Mutating a minibinder against a bacterial P-II protein

The target was a bacterial nitrogen regulatory protein of the P-II family.

Target sequence: MKTVFIVYNQALTERVEHILDKLNIRGYSRWPQVQGRGSINGEPHQGTHTWPALNEAVLTVVEDAKVEELMTLLRRLNDKAEMQGLRAFIWDAEIGI

Starting binder sequence: SKLRIPPPGNMSAQDMLDVMKLMYEEFKKGRMEIIGNYSEEEDDQMFRELIAFFEEEVEKERQ

Structure prediction before any mutation:
């Protein structure tokens, strides 16, 4: 099993959900409107130093058999969506935790 | 040792915060496969900001 964490621009929500549906990945946690803004004196988004748009985050656990295709589809989506931003982190939910 | 991840779809803000801290440690050790075009510093900043976001969510739920 692998843990997959996906953070993406809210504009990509339908595309990410389509990928999950295509692979029958139905057990995931989703947080809409995730915003990185730091402390109280965080800058307004004038300078766009972080992520000025609203993002979503998805966390799921996937069987190893699905990970390769999931990564392939996410990589393709990231290539098409250069200006919108997508990141994925695949973590072996490793026995050392 | 065991991967101890709560069932997806039932994770609380506290559960997510706990997992985010573990992911951040694995990220710093270079143990993640990564998709994206961001620098290591940009990803590091993302993890720090997400941890702060979920710390705030946990605090809201305690009130």
């Amino acid at each position: 099993m692998k843990t997959v964490f996906i953070v993406y621009n809210q504009a990509l929500t339908e595309r990410v959900e389509h990928i999950l549906d295509k692979l029958n990945i139905r057990g995931y946690s989703r947080w809409p409107q995730v915003q990185g803004r730091g402390s109280i004196n965080g800058e307004p988004h004038q300078g766009t130093h972080t992520w000025p748009a609203l993002n979503e985050a998805v966390l799921t656990v996937v069987e190893d058999a699905k990970v390769e295709e999931l990564m392939t589809l996410l990589r393709r989506l990231n290539d098409k969506a250069e200006m919108q931003g997508l990141r994925a982190f695949i973590w072996d939910a490793e026995i050392g935790i | 040792s065991k991967l101890r991840i709560p069932p997806p779809g039932n994770m609380s803000a506290q559960d997510m915060l706990d997992v985010m801290k573990l992911m951040y440690e694995e990220f710093k050790k270079g143990r993640m496969e990564i998709i994206g075009n961001y620098s290591e510093e940009e990803d590091d900043q993302m993890f720090r900001e997400l941890i702060a976001f979920f710390e705030e969510e946990v605090e809201k739920e305690r009130q």

Nothing here was measured; every structure and every effect on binding was predicted.

In round 1, introducing P8L+E26L+N37Y into the starting binder produced a loss in predicted binding. Binder loop residue P8 had rested against target G27 and Y28, whereas leucine reached target Y28, L59 and T60 and hydrogen-bonded to S29 through its backbone. Binder L26 kept target W91, and Y37 only grazed target R87. The binder's G9 lost its hydrogen bonds to target Y28 and S29, suggesting that the rigid proline had helped shape this loop.

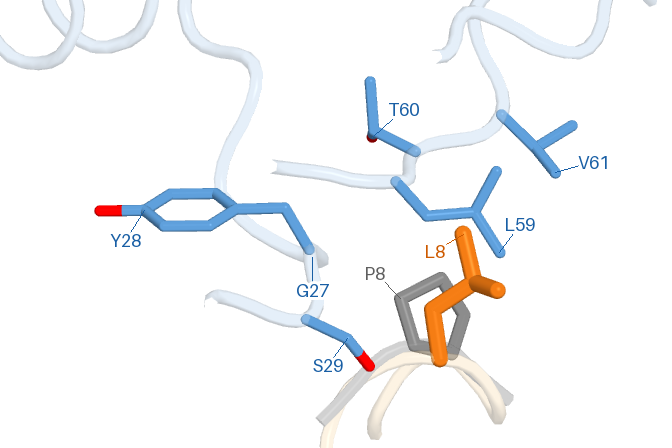
P8L, with the old side chain gray, the new one orange, and target residues including G27, Y28, S29 and L59 blue. Each close-up shows one of several predicted models, with close polar atoms joined by dashes; the text counts only contacts that most of the models share.

In round 2, the variant M23A+E33L gave a predicted affinity gain and became the incumbent, the design to beat. In the binder's first helix, alanine kept methionine's contact with target W91 but gave up target F5. On the binder's strand, L33 retained both the contact with target M71 and the backbone hydrogen bond to target I90. Leucine plausibly suited that nonpolar patch better than charged glutamate, though either mutation could have supplied the gain.

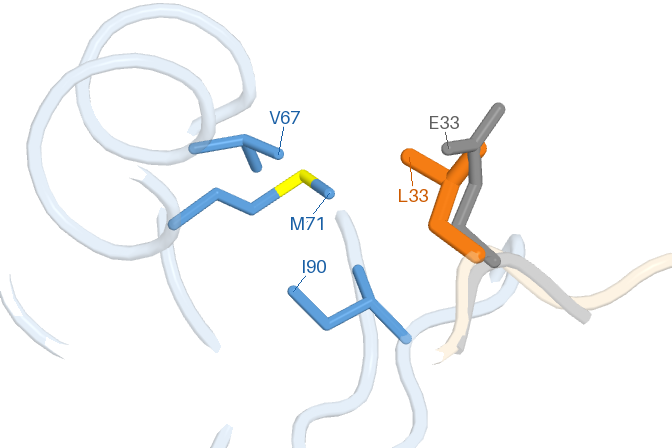
E33L beside target V67, M71 and I90.

In round 3, the D43N+E49D+L50V variant was a stronger predicted binder than the incumbent. All three mutations lay in the second helix. N43 replaced a salt bridge to target R87 with a hydrogen bond and stayed against target F89. The shorter D49 drew back from target G36 and lost a hydrogen bond to target S39, while V50 still met target F5. These local changes did not explain the gain, although elsewhere binder K2, I5 and M11 gained interactions with target E94, A93 and S29, respectively. The three mutations were carried forward with M23A+E33L.

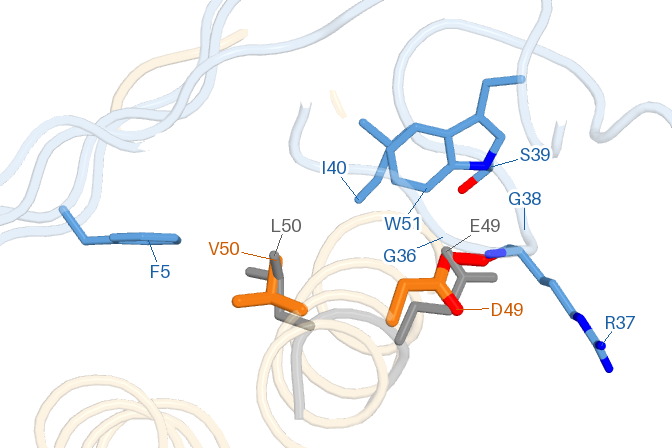
E49D+L50V near target F5, G36, S39 and W51.

In round 4, scoring placed L3I+I5V level with the incumbent in predicted binding. In the binder's N-terminal loop, position 3 merely brushed target E94 with either side chain. V5 kept target V61 and exchanged contact with target A93 for a backbone hydrogen bond to E94. The loop apparently tolerated these conservative swaps, but neither was kept.

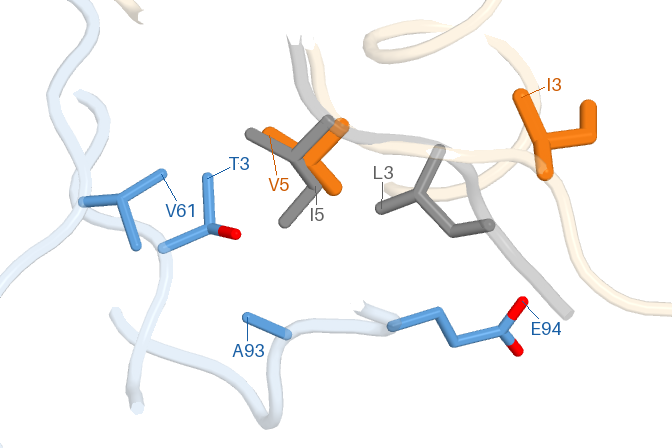
L3I+I5V near target T3, V61, A93 and E94.

In round 5, introducing L3I+A13G+M32G into the incumbent produced a large loss in predicted binding. I3 gained a backbone hydrogen bond to target E94, and position 13 stayed marginal to the interface. Binder loop residue M32 had lain against target F89 and W91, which glycine scarcely reached, and binder N43 and M46 also lost F89. Stripping cover from these aromatic rings was a likely cost, though glycine at 13 may also have weakened the first helix.

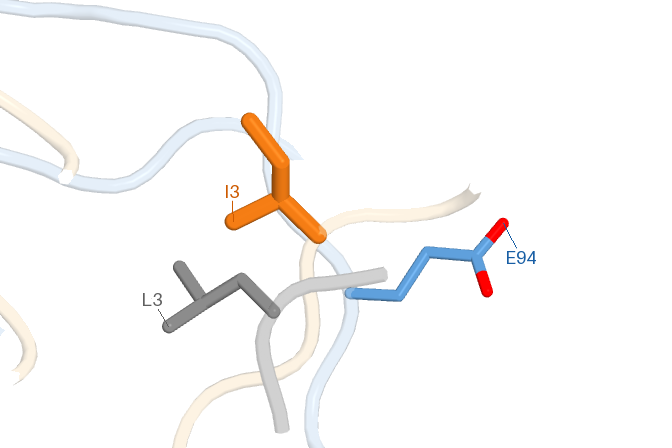
L3I beside target E94.

In round 6, the variant L3M+Y38I+V50L showed a predicted affinity loss. M3 reached target W91, I38 stayed against target R87, and the restored L50 still met target F5. The losses lay elsewhere: binder K2 left target E94, M46 left target F5, and E42 lost its backbone hydrogen bond to target R87. The mutations may therefore have unsettled other residues while keeping their own contacts.

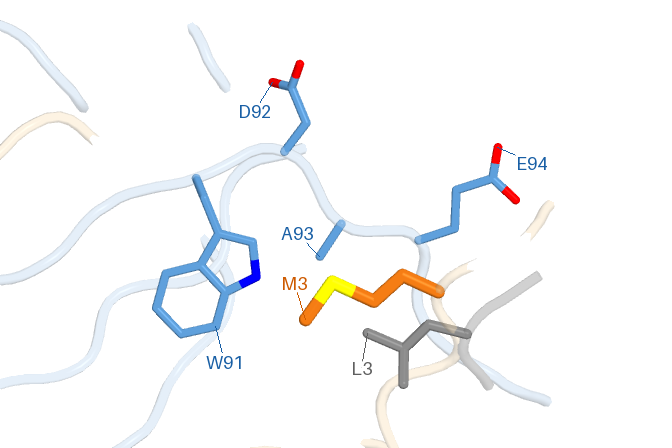
L3M near target W91, D92, A93 and E94.

In round 7, the A23M+I34T variant was a weaker predicted binder than the incumbent. The restored M23 regained target F5 alongside W91, and strand residue T34 still touched target F89. Threonine, however, brought a hydroxyl and less hydrocarbon to that ring. Either this polarity or the return of bulk at 23 could have caused the loss.

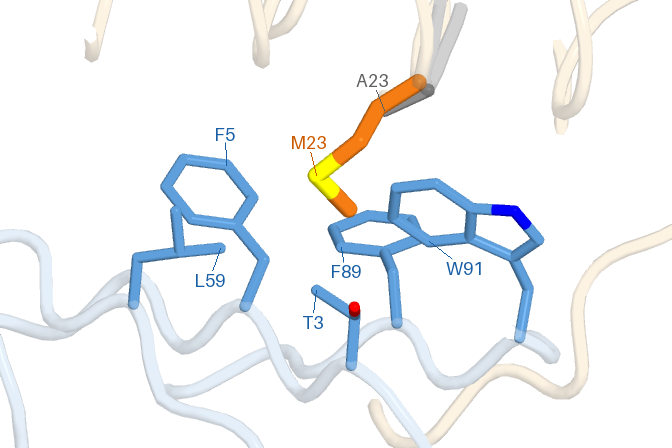
A23M among target F5, L59, F89 and W91.

In round 8, scoring put L3M+L33A on a par with the incumbent in predicted affinity, and the incumbent stayed. M3 made a backbone hydrogen bond to target G96, while binder K2 and I5 lost target E94 and V61. A33 touched target M71 and I90 and preserved the backbone bond to I90, suggesting that leucine's full size was dispensable.

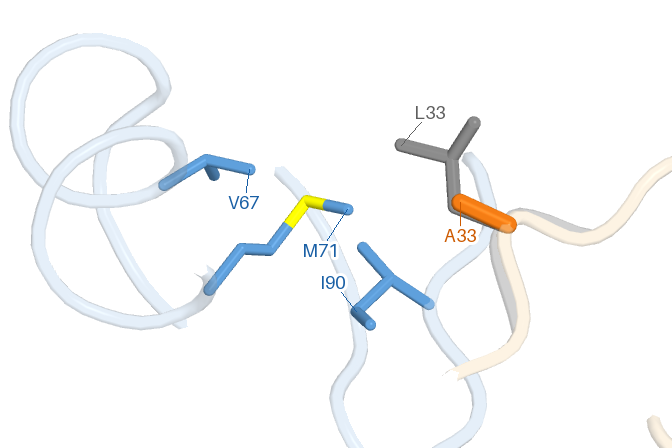
L33A beside target V67, M71 and I90.

In round 9, introducing K2R+Y38E produced no net change in predicted binding. R2 traded lysine's contact with target E94 for a backbone hydrogen bond to target G96. In the loop after the binder's strand, E38 lay against target R87 as tyrosine had, and added a salt bridge. The cost of drawing charges out of water may have offset that pairing. Neither mutation was kept.

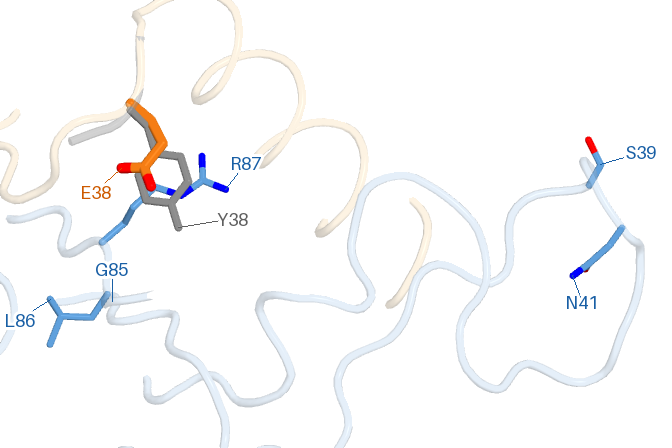
Y38E near target G85, L86 and R87.

In round 10, the variant A13K+D49P gave a large predicted affinity loss. K13 found no lasting partner, where alanine had grazed target W31. P49 settled against target W51, but nearby binder V50 and F53 lost target F5 and Q33. Proline lacks the amide hydrogen that a helix needs, so it probably distorted the second helix.

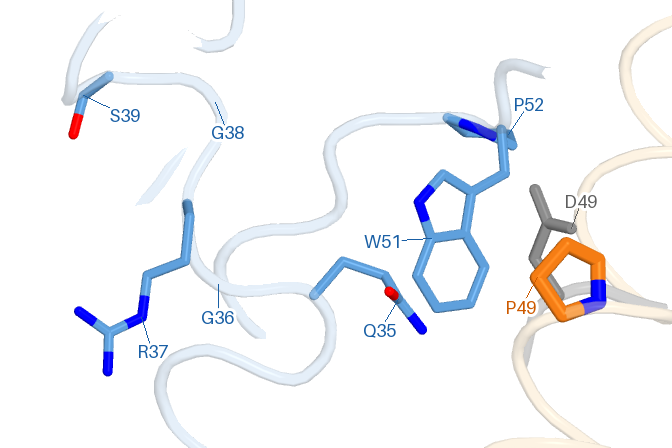
D49P near target Q35, G36, S39 and W51.

In round 11, the G9N+M32W+L33I variant was predicted to bind more weakly than the incumbent. Loop residue N9 made firmer contact with target G27, W32 kept target F89 and W91, and I33 kept target M71 and the backbone bond to I90. The binder's N-terminal contacts also rearranged, but none of this clearly explained the loss.

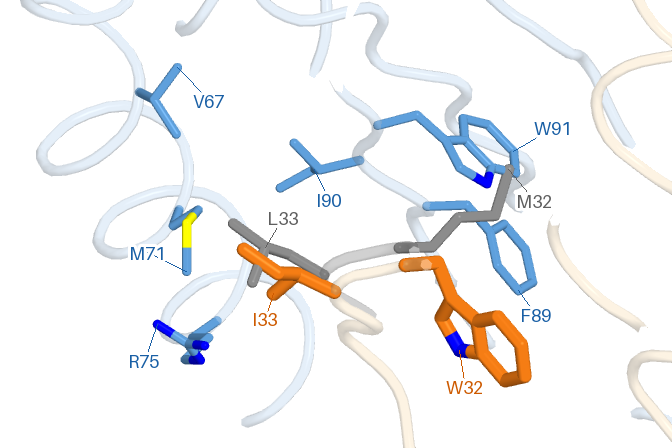
M32W+L33I near target M71, F89, I90 and W91.

In round 12, scoring placed K2N+G36L far below the incumbent in predicted binding. N2 let go of target E94, and binder I5 lost target A93. The binder's G36, just past its strand, had only skimmed the target, whereas leucine pressed against target R75, N78 and L86. Glycine allows backbone angles that other residues resist, so the added contact may have come with strain.

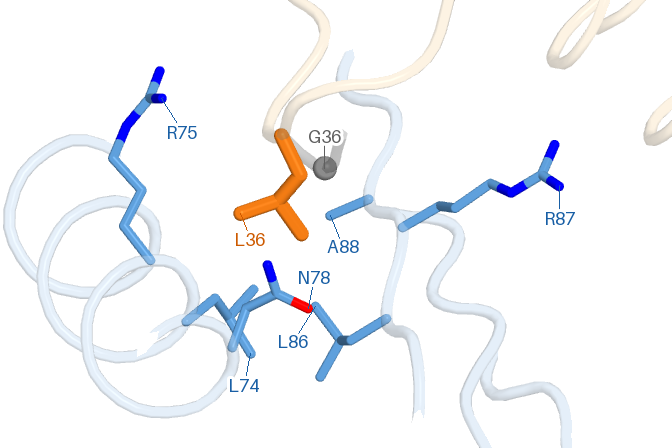
G36L near target R75, N78, L86 and R87.

In round 13, introducing G36N+E42Q+E57H produced a loss in predicted binding. N36 leaned on target R87, Q42 preserved the backbone hydrogen bond to that arginine, and H57, late in the second helix, made closer contact with target W31. Binder I5 again lost target A93. Replacing the glycine was a plausible cause, although it was not tested alone.

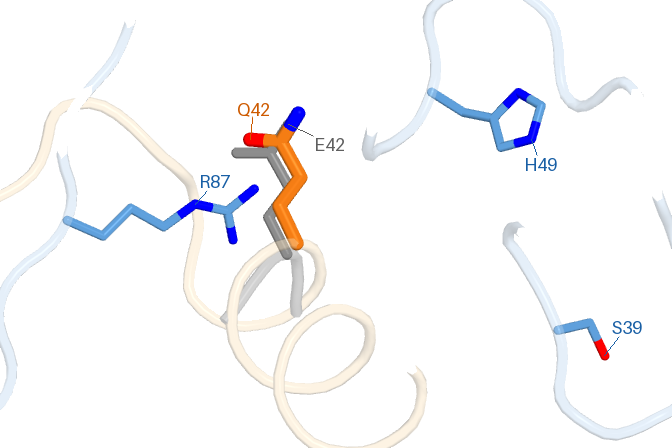
E42Q near target S39, H49 and R87.

In round 14, the variant G36Q+D49E showed a drop in predicted affinity. Q36 met target R87, while the longer E49 reached target G36 and W51 and recovered its hydrogen bond to target S39. More contact again failed to help, consistent with a preference for glycine at binder position 36, aspartate at 49, or both.

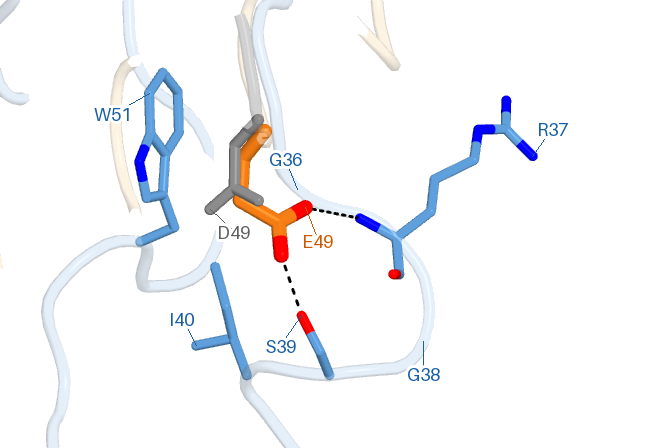
D49E near target G36, S39 and W51.

In round 15, the E42P+F54L variant was a much weaker predicted binder than the incumbent. Both second-helix positions kept their partners, P42 bonding through its backbone to target R87 and L54 touching target W31. Yet the binder shifted on the target, with I5 losing target V61 and A93, and M16 losing target L59. A constrained backbone at 42 or the missing aromatic ring at 54 could have reseated it.

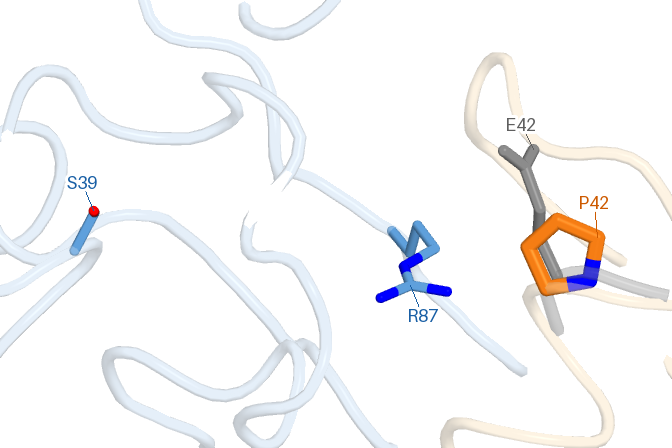
E42P near target S39 and R87.

In round 16, scoring put L3H+I35W+G36L far below the incumbent in predicted affinity. H3 remained peripheral, and L36 contacted target N78, L86 and R87. Binder strand residue I35 had nestled among target M71, L74, R75 and A88. Tryptophan kept the backbone bond to A88 but lost the close fit with L74 and A88, and binder L33 lost target M71. The ring was probably too bulky, though G36L had also featured in an earlier large loss.

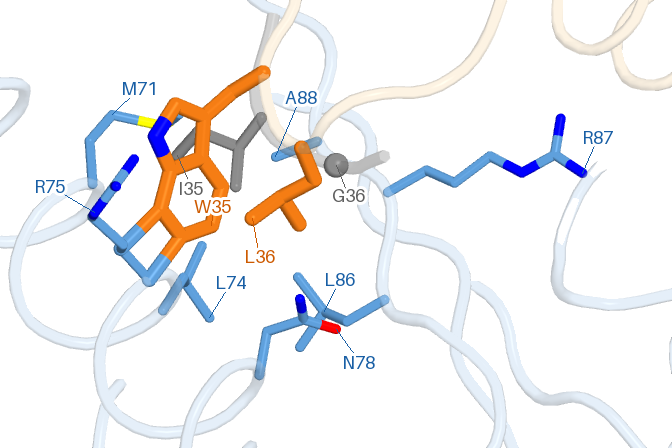
I35W+G36L among target M71, L74, R75, N78 and A88.

In round 17, introducing M11S+L33G produced a loss in predicted binding. Loop residue S11 hydrogen-bonded to target S29 but no longer reached target L59, as methionine had. G33 kept the backbone bond to target I90 but lost target M71. Both mutations removed nonpolar contact, suggesting that the hydrogen bonds alone were not enough.

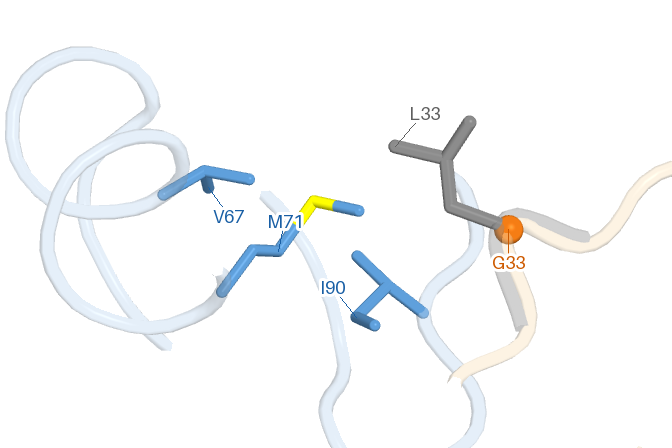
L33G beside target V67, M71 and I90.

The best design was the incumbent from round 3, carrying M23A+E33L+D43N+E49D+L50V, and its predicted binding was far better than that of the starting binder.

Final sequence: SKLRIPPPGNMSAQDMLDVMKLAYEEFKKGRMLIIGNYSEEENDQMFRDVIAFFEEEVEKERQ

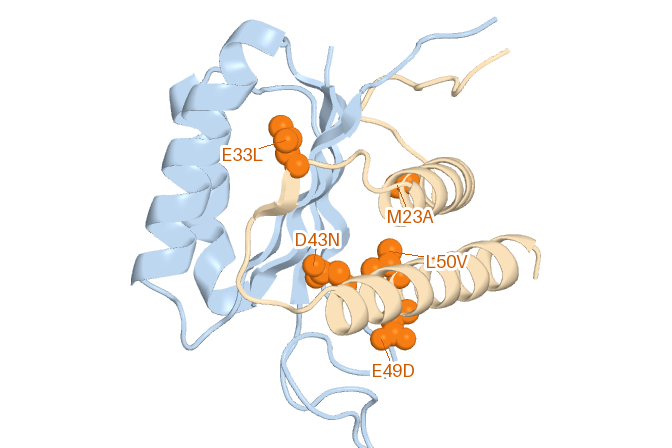
The final complex, with the target pale blue, the binder pale orange, and the side chains of M23A+E33L+D43N+E49D+L50V as orange spheres.

For this target, the predictions favored a binder strand paired with the target backbone at A88 and I90, surrounded by nonpolar side chains of moderate size. On that strand, leucine or alanine at 33 met target M71, I34 covered target F89, and I35 fitted among target M71, L74 and R75. Binder M32 spanned target F89 and W91, with a small A23 beside W91. Binder M20, M46, F47 and V50 covered target F5 and F89, while M11, M16, V19 and F54 covered target L59 and W31. Binder P8 held its loop along target S29, and E42 and N43 hydrogen-bonded to target R87, where a salt bridge brought no evident advantage.

Because mutations always came in groups, each single-position preference remained an inference. With that caution, the predictions favored keeping glycine at binder position 36 and short side chains at 49 and 50, and they tolerated conservative changes near the N-terminus. They disfavored proline in the second helix, glycine at 32 or 33, a small polar residue at 11 or 34, and tryptophan at 32 or 35.